Q: The target is a Burkholderia dehydratase: MVTFDIESVRRFAALAGDMNPLHHDEALAGSTRFGGLIVSGTHYSALMMGMVATFLSERRPALGLEFEFQFRKAVAAGDTATMERRIVAIEPNPKLKGDVVRLEGTLRNAAGDVCVLAKSTSLSLPGHAIAAA

The starting minibinder is: SKRANLPISIAGDTIEQIAQKLKDMFDRVLKENPDIDRAKAEKKFNRVLEEVQKSGEKNDFLDVYFVIADLLD

The predicted pose of the binder on its target:
């Protein structure tokens, strides 16, 4: 569960180089159909990517290969979101010497709306945590 | 690669369906690799599978997959 307070929304967008006024200028954003600042796509995309990376790297060395995001609904600054991810397939890859893990993910706002759909592909490498090398 | 026989698709599966797919994969690996210490492998597989089933977290079945995959390393 993550809350997108206004300070965090502004700082993350600036850090990511996203200077769209919808993420920075409260007065301008307040005059739009959004009625206030909205969270940048770079912000929650990075959080969703990090969630996958943390889950996989806790188990074995892992590398992100691909991520795809569909932005379905704006997320208001100040809103709370729930991010979920699920493994949908695991496929050995002899060329990459690891296992390709495919995941799907969703971000829902406090009202329960699906705001972001994600698909990802990661590589899990043999690791020392379980390995009896 | 012997691992080439380990792909698994679990989209939309229940916990019980995922567990069954992994049991089938484990049995196949043991049958195809008679040099594996069956008693040792079964003890570890059953312990990890039971722990993951108790957690109720579908993503944790990755740990069961790794138990199987490591038998082929």

Where do they meet?

A: The binder's opening loop and third helix meet a target strand around Arg85 to Pro92, along with target Phe55, Arg59, Arg60 and Asp99. All structures and outcomes here are predictions, not measurements.

Q: What does the first trial, binder arginine 3 to leucine, do?

A: Arg3, in the opening loop, touches target Pro92 and forms a salt bridge with Asp99, though near the like-charged Arg60. The variant is predicted to bind far worse. Leucine only grazes Pro92, and the lost charge probably matters.

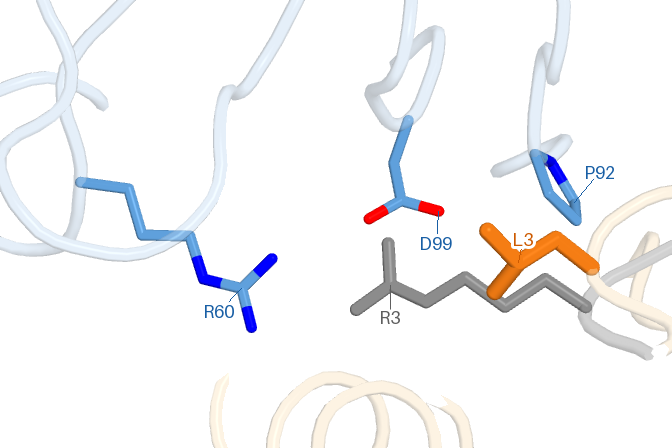
Arginine 3 (old, gray) to leucine (new, orange), with target Arg60, Pro92 and Asp99 (blue). Only one of the repeated predictions is pictured each time, with dashes for its possible hydrogen bonds; only those that persist from model to model count as bonds in the text.

Q: What about isoleucine 10 to leucine, alanine 11 to isoleucine, asparagine 59 to glutamate and tyrosine 65 to asparagine?

A: Ile10 and Ala11 pair backbones with target Val88. From helix 3, Asn59 hydrogen-bonds to the target backbone at Arg85 and Ile87, and Tyr65 to target Asp99. The modelled interface deteriorates sharply. No reliable pose emerges to show why.

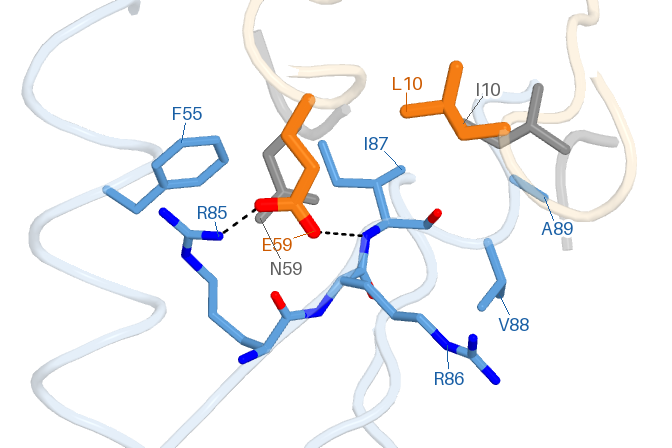
Asparagine 59 to glutamate and isoleucine 10 to leucine, with target Phe55 and Arg85 through Ala89.

Q: And isoleucine 8 to methionine, isoleucine 10 to tyrosine, alanine 11 to valine and tyrosine 65 to histidine?

A: Ile8 and Tyr65 touch target Ile90, while Ile10 and Ala11 touch target Val88. This is a much poorer predicted binder. Met8 loses its packing, Val11 its backbone bond and His65 the bond to target Asp99. Any of these could contribute.

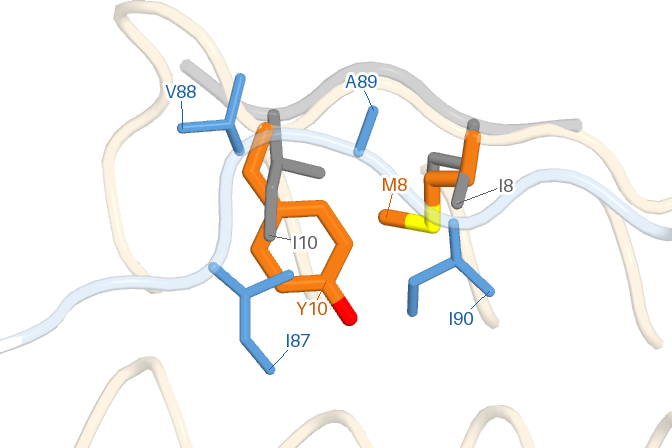
Isoleucine 10 to tyrosine and isoleucine 8 to methionine, with target Ile87 through Ile90.

Q: Isoleucine 8 to alanine, alone?

A: Ile8 both rests against target Ile90 and pairs with its backbone. Shortening it is predicted to weaken binding greatly. Both contacts vanish, suggesting that the side chain holds the backbone in place.

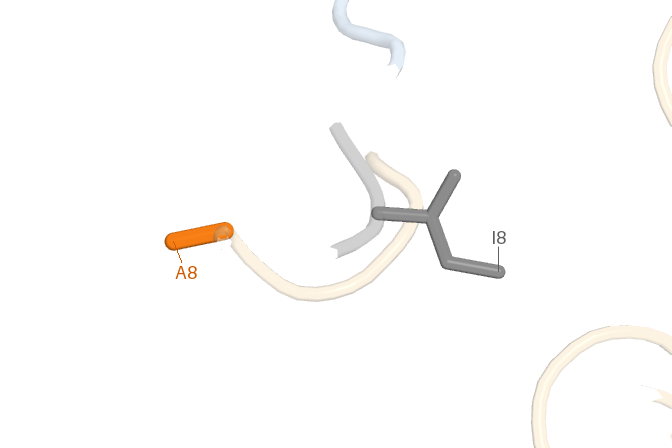
Isoleucine 8 to alanine, with the old binder overlaid on the new pose.

Q: How does arginine 3 to valine fare?

A: It removes the partner of target Asp99 and Pro92, and is predicted to bind worse. Valine makes no lasting contact, probably being too short.

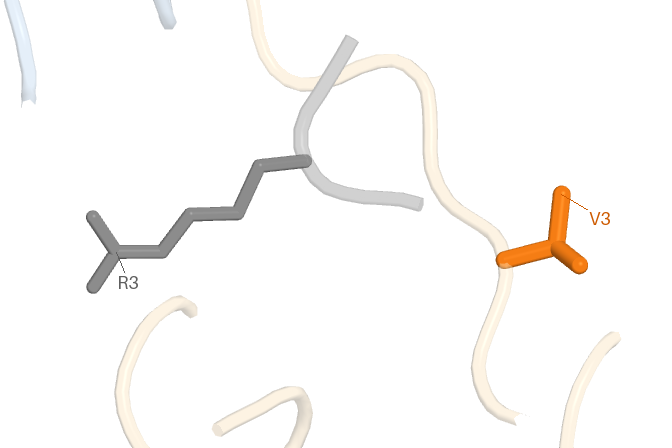
Arginine 3 to valine, with the old binder overlaid on the new pose.

Q: Leucine 6 to phenylalanine?

A: Leu6, in the loop, only brushes target Ile90 and Pro92. The modelled interface deteriorates. The ring merely grazes Pro92, so the contacts explain little.

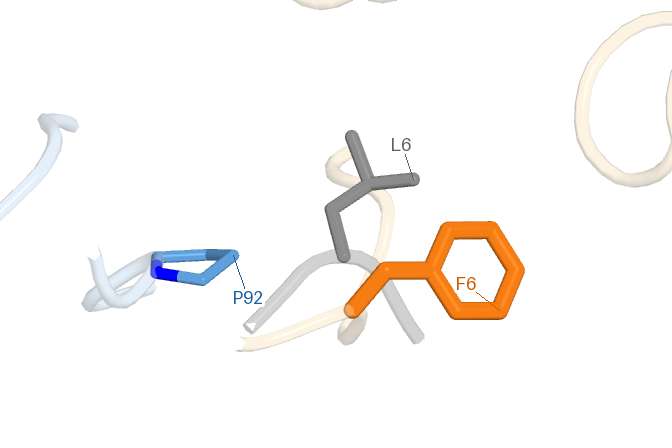
Leucine 6 to phenylalanine, with target Pro92.

Q: What of alanine 4 to arginine, leucine 6 to alanine, lysine 44 to glutamine and asparagine 59 to serine?

A: Ala4 and Leu6 skim target Pro92, Lys44 in helix 2 has no stable contact, and Asn59 bonds to the target strand. The set is predicted to bind far worse. Arg4 reaches target Pro94, but Ser59 loses the bond to target Arg85, and binder Arg3 loses its salt bridge. Serine's shorter reach may be partly responsible.

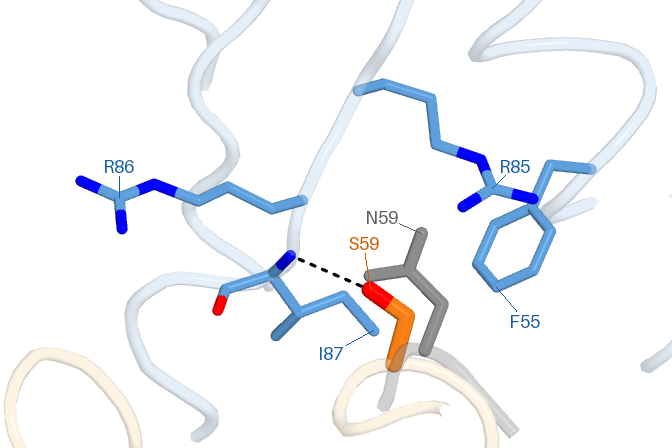
Asparagine 59 to serine, with target Phe55 and Arg85 through Ile87.

Q: And leucine 6 to phenylalanine, proline 7 to methionine, lysine 44 to methionine and phenylalanine 66 to leucine?

A: Pro7 lies against target Glu91 and Pro92, and Phe66 against target Arg60; the others touch little or nothing. The result is a poorer predicted binder. Leu66 adds target Arg59, but Met7 loses target Pro92 and packing along the strand thins. Phe6, unfavorable alone, may contribute.

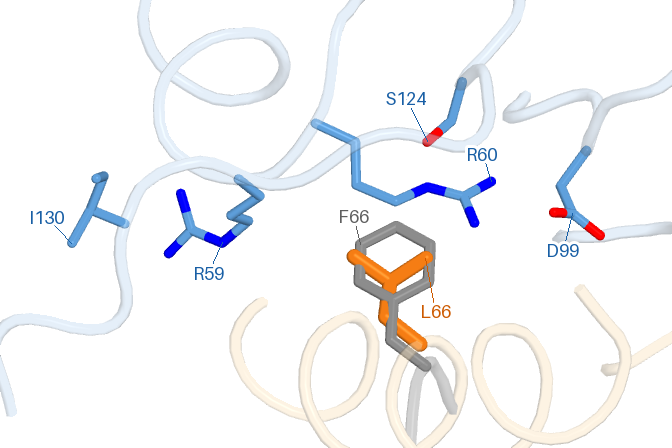
Phenylalanine 66 to leucine, with target Arg59, Arg60 and Asp99.

Q: Phenylalanine 66 to histidine?

A: Phe66, in helix 3, leans on target Arg60. This substitution is predicted to strengthen binding and is carried forward. Histidine keeps that packing and adds a hydrogen bond to Arg60, the likely source of the gain.

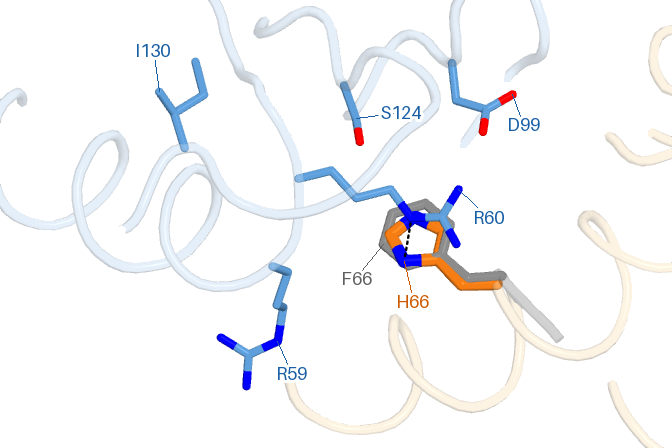
Phenylalanine 66 to histidine, with target Arg59, Arg60 and Asp99.

Q: How about alanine 4 to valine, isoleucine 10 to methionine, alanine 11 to phenylalanine and aspartate 63 to glycine?

A: Ala4 skims target Pro92 and Pro94, Ile10 and Ala11 hold target Val88, and Asp63 pairs with target Arg59. Against the best design so far, the modelled interface deteriorates greatly. The backbone bonds to Val88 survive, but Arg59 loses its salt bridges to binder positions 60 and 63. Glycine may also loosen the helix.

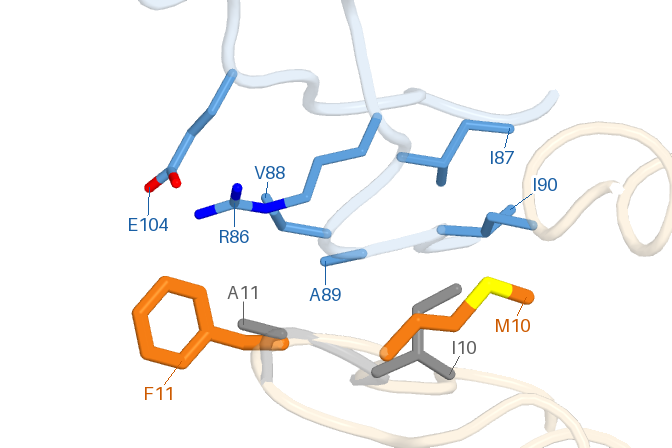
Isoleucine 10 to methionine and alanine 11 to phenylalanine, with target Ile87, Val88 and Glu104.

Q: Glutamate 42 to arginine?

A: Glu42, in helix 2, has no lasting target contact. Predicted binding is essentially unchanged, presumably because arginine finds none either.

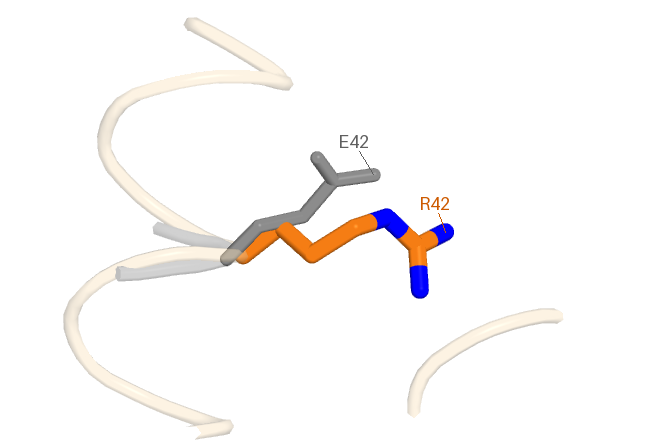
Glutamate 42 to arginine, with no target residue nearby.

Q: Serine 9 to asparagine?

A: Ser9 lightly touches target Val88 and Ala89. The variant is predicted to bind about as well, and is not kept. Asparagine also brushes target Arg102, but every contact stays marginal.

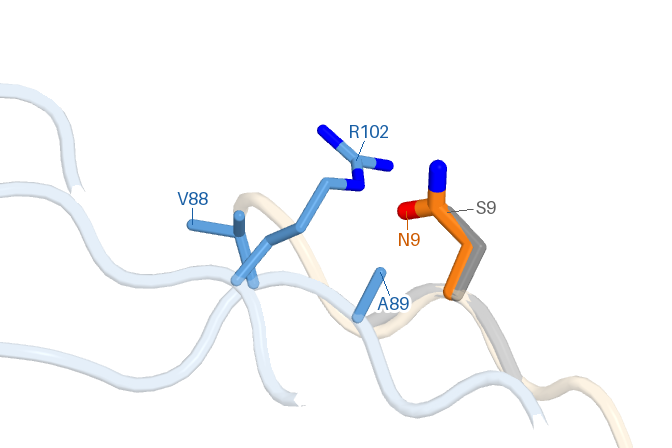
Serine 9 to asparagine, with target Val88, Ala89 and Arg102.

Q: What does asparagine 59 to glutamine do?

A: Asn59 touches target Phe55, Arg86 and Ile87 while bonding to the strand's backbone. Lengthening it is predicted to weaken binding severely. Glutamine keeps those interactions, so the contacts do not explain this; the longer chain may be strained.

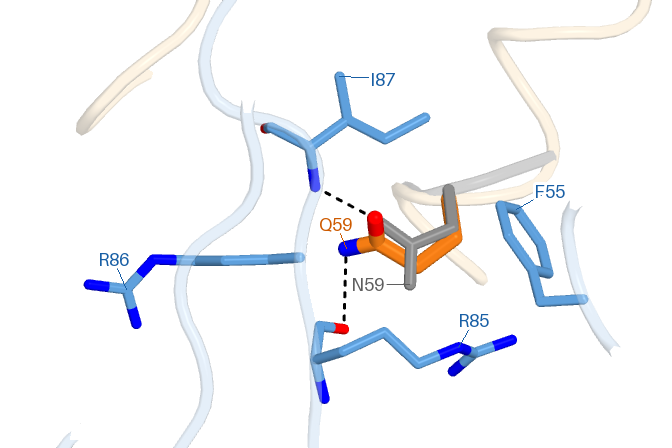
Asparagine 59 to glutamine, with target Phe55 and Arg85 through Ile87.

Q: Lysine 58 to proline?

A: Lys58, in helix 3, has no stable target partner. The modelled interface improves, making this the best design so far. Pro58 rests against target Arg86, which also gains a backbone hydrogen bond with binder Asp13. Proline's rigid ring may steady this end of the helix.

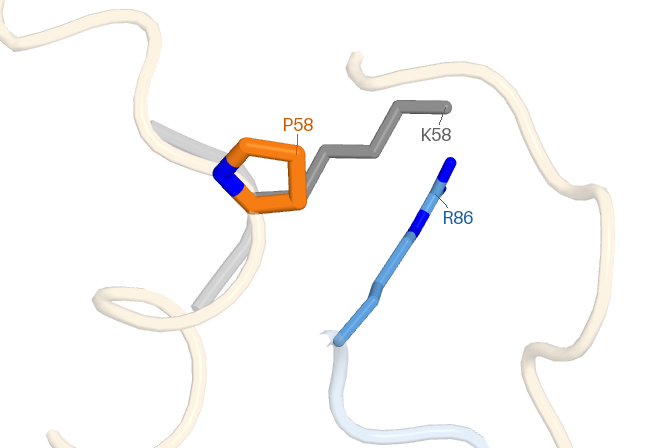
Lysine 58 to proline, with target Arg86.

Q: And arginine 3 to lysine, serine 9 to asparagine, leucine 22 to phenylalanine and histidine 66 to phenylalanine?

A: Arg3 meets target Pro92 and Asp99, Ser9 skims the strand, Leu22 in helix 1 lies off the interface, and His66 bonds to target Arg60. The combination is predicted to bind better, and all four are kept. Lys3 and Phe66 retain packing but lose the salt bridge and hydrogen bond. Meanwhile Leu6 settles on target Pro92, Tyr65 regains a bond to target Asp99, and Leu62 trades target Ile90 for Arg59. Phe22 might adjust the binder's core, but no single substitution can be credited.

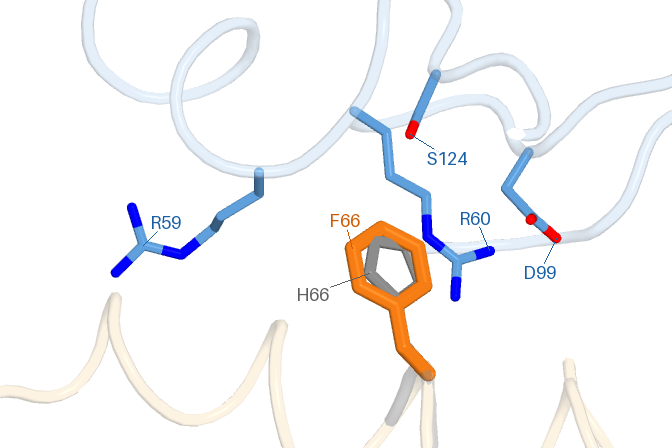
Histidine 66 to phenylalanine, with target Arg59, Arg60 and Asp99.

Q: What about lysine 3 to glycine, leucine 6 to tyrosine, isoleucine 8 to asparagine and aspartate 60 to glycine?

A: Lys3 and Leu6 touch target Pro92, Ile8 holds target Ile90, and Asp60 pairs with target Arg59. This is a far poorer predicted binder. Tyr6 meets target Glu91 and Pro92, but both glycines lose contact, and Asn8 and Ala11 lose their backbone bonds. Pro7 now bonds to target Ile90, suggesting that the loop slips.

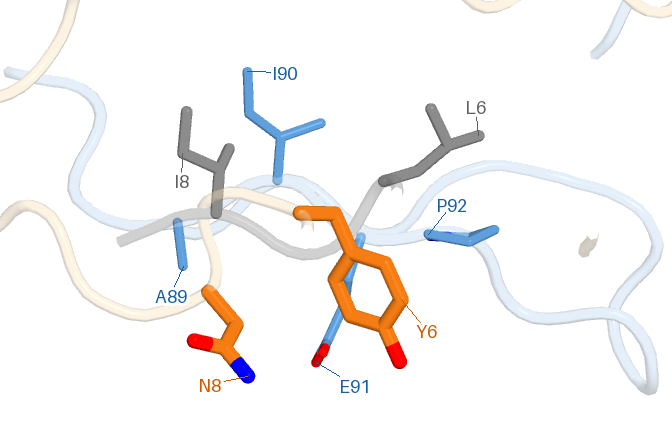
Isoleucine 8 to asparagine and leucine 6 to tyrosine, with target Ala89 through Pro92.

Q: And isoleucine 8 to tyrosine, asparagine 59 to glutamate, tyrosine 65 to lysine and phenylalanine 66 to glutamate?

A: The old residues touch target Ile90, Ile87, Asp99 and Arg60, respectively. Replacing them is predicted to weaken binding greatly. No dependable pose remains, perhaps because several anchors change at once.

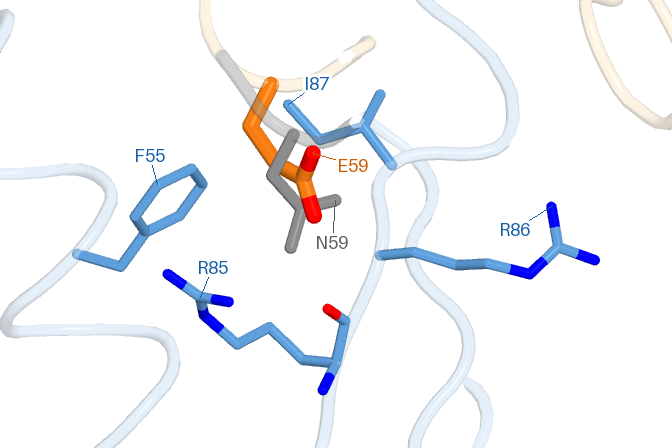
Asparagine 59 to glutamate, with target Phe55 and Arg85 through Ile87.

Q: Which design is best overall?

A: The one carrying Lys3, Asn9, Phe22 and Pro58, with Phe66 restored: SKKANLPINIAGDTIEQIAQKFKDMFDRVLKENPDIDRAKAEKKFNRVLEEVQKSGEPNDFLDVYFVIADLLD

It is predicted to bind far better than the start, with a confidently modelled interface.

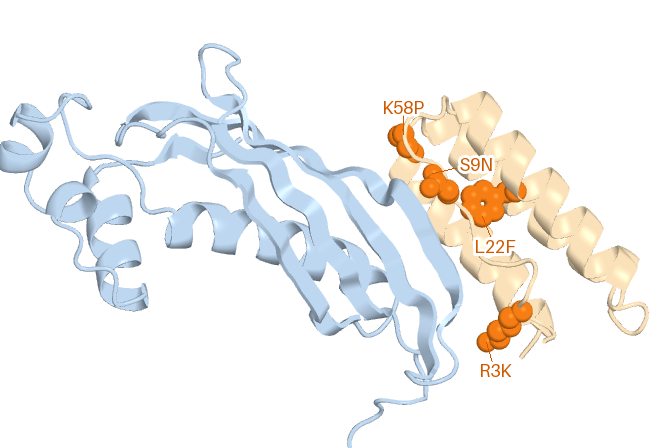
The final complex, with the target pale blue, the binder pale orange and side chains that differ from the start as orange spheres.

Q: What does this target want from a binder?

A: The predictions favor a loop whose residues 8, 10 and 11 pair backbones with target Val88 and Ile90, supported by hydrophobic packing from Ile8 and Ile10. Binder position 3 suits a long, positive side chain beside target Pro92.

In helix 3, they favor proline at 58 against target Arg86, asparagine at 59 for the strand's backbone, and tyrosine at 65 for target Asp99. Aspartates at 60, 63 and 70 complement target Arg59 and Arg60, with a ring at 66 against the latter. The evidence for 10, 11, 60, 63 and 65 comes from contacts and grouped substitutions, and for 70 from contacts alone.

They disfavor shrinking Ile8, lengthening Asn59, putting leucine or valine at 3 or phenylalanine at 6, and probably replacing the interface aspartates with glycine.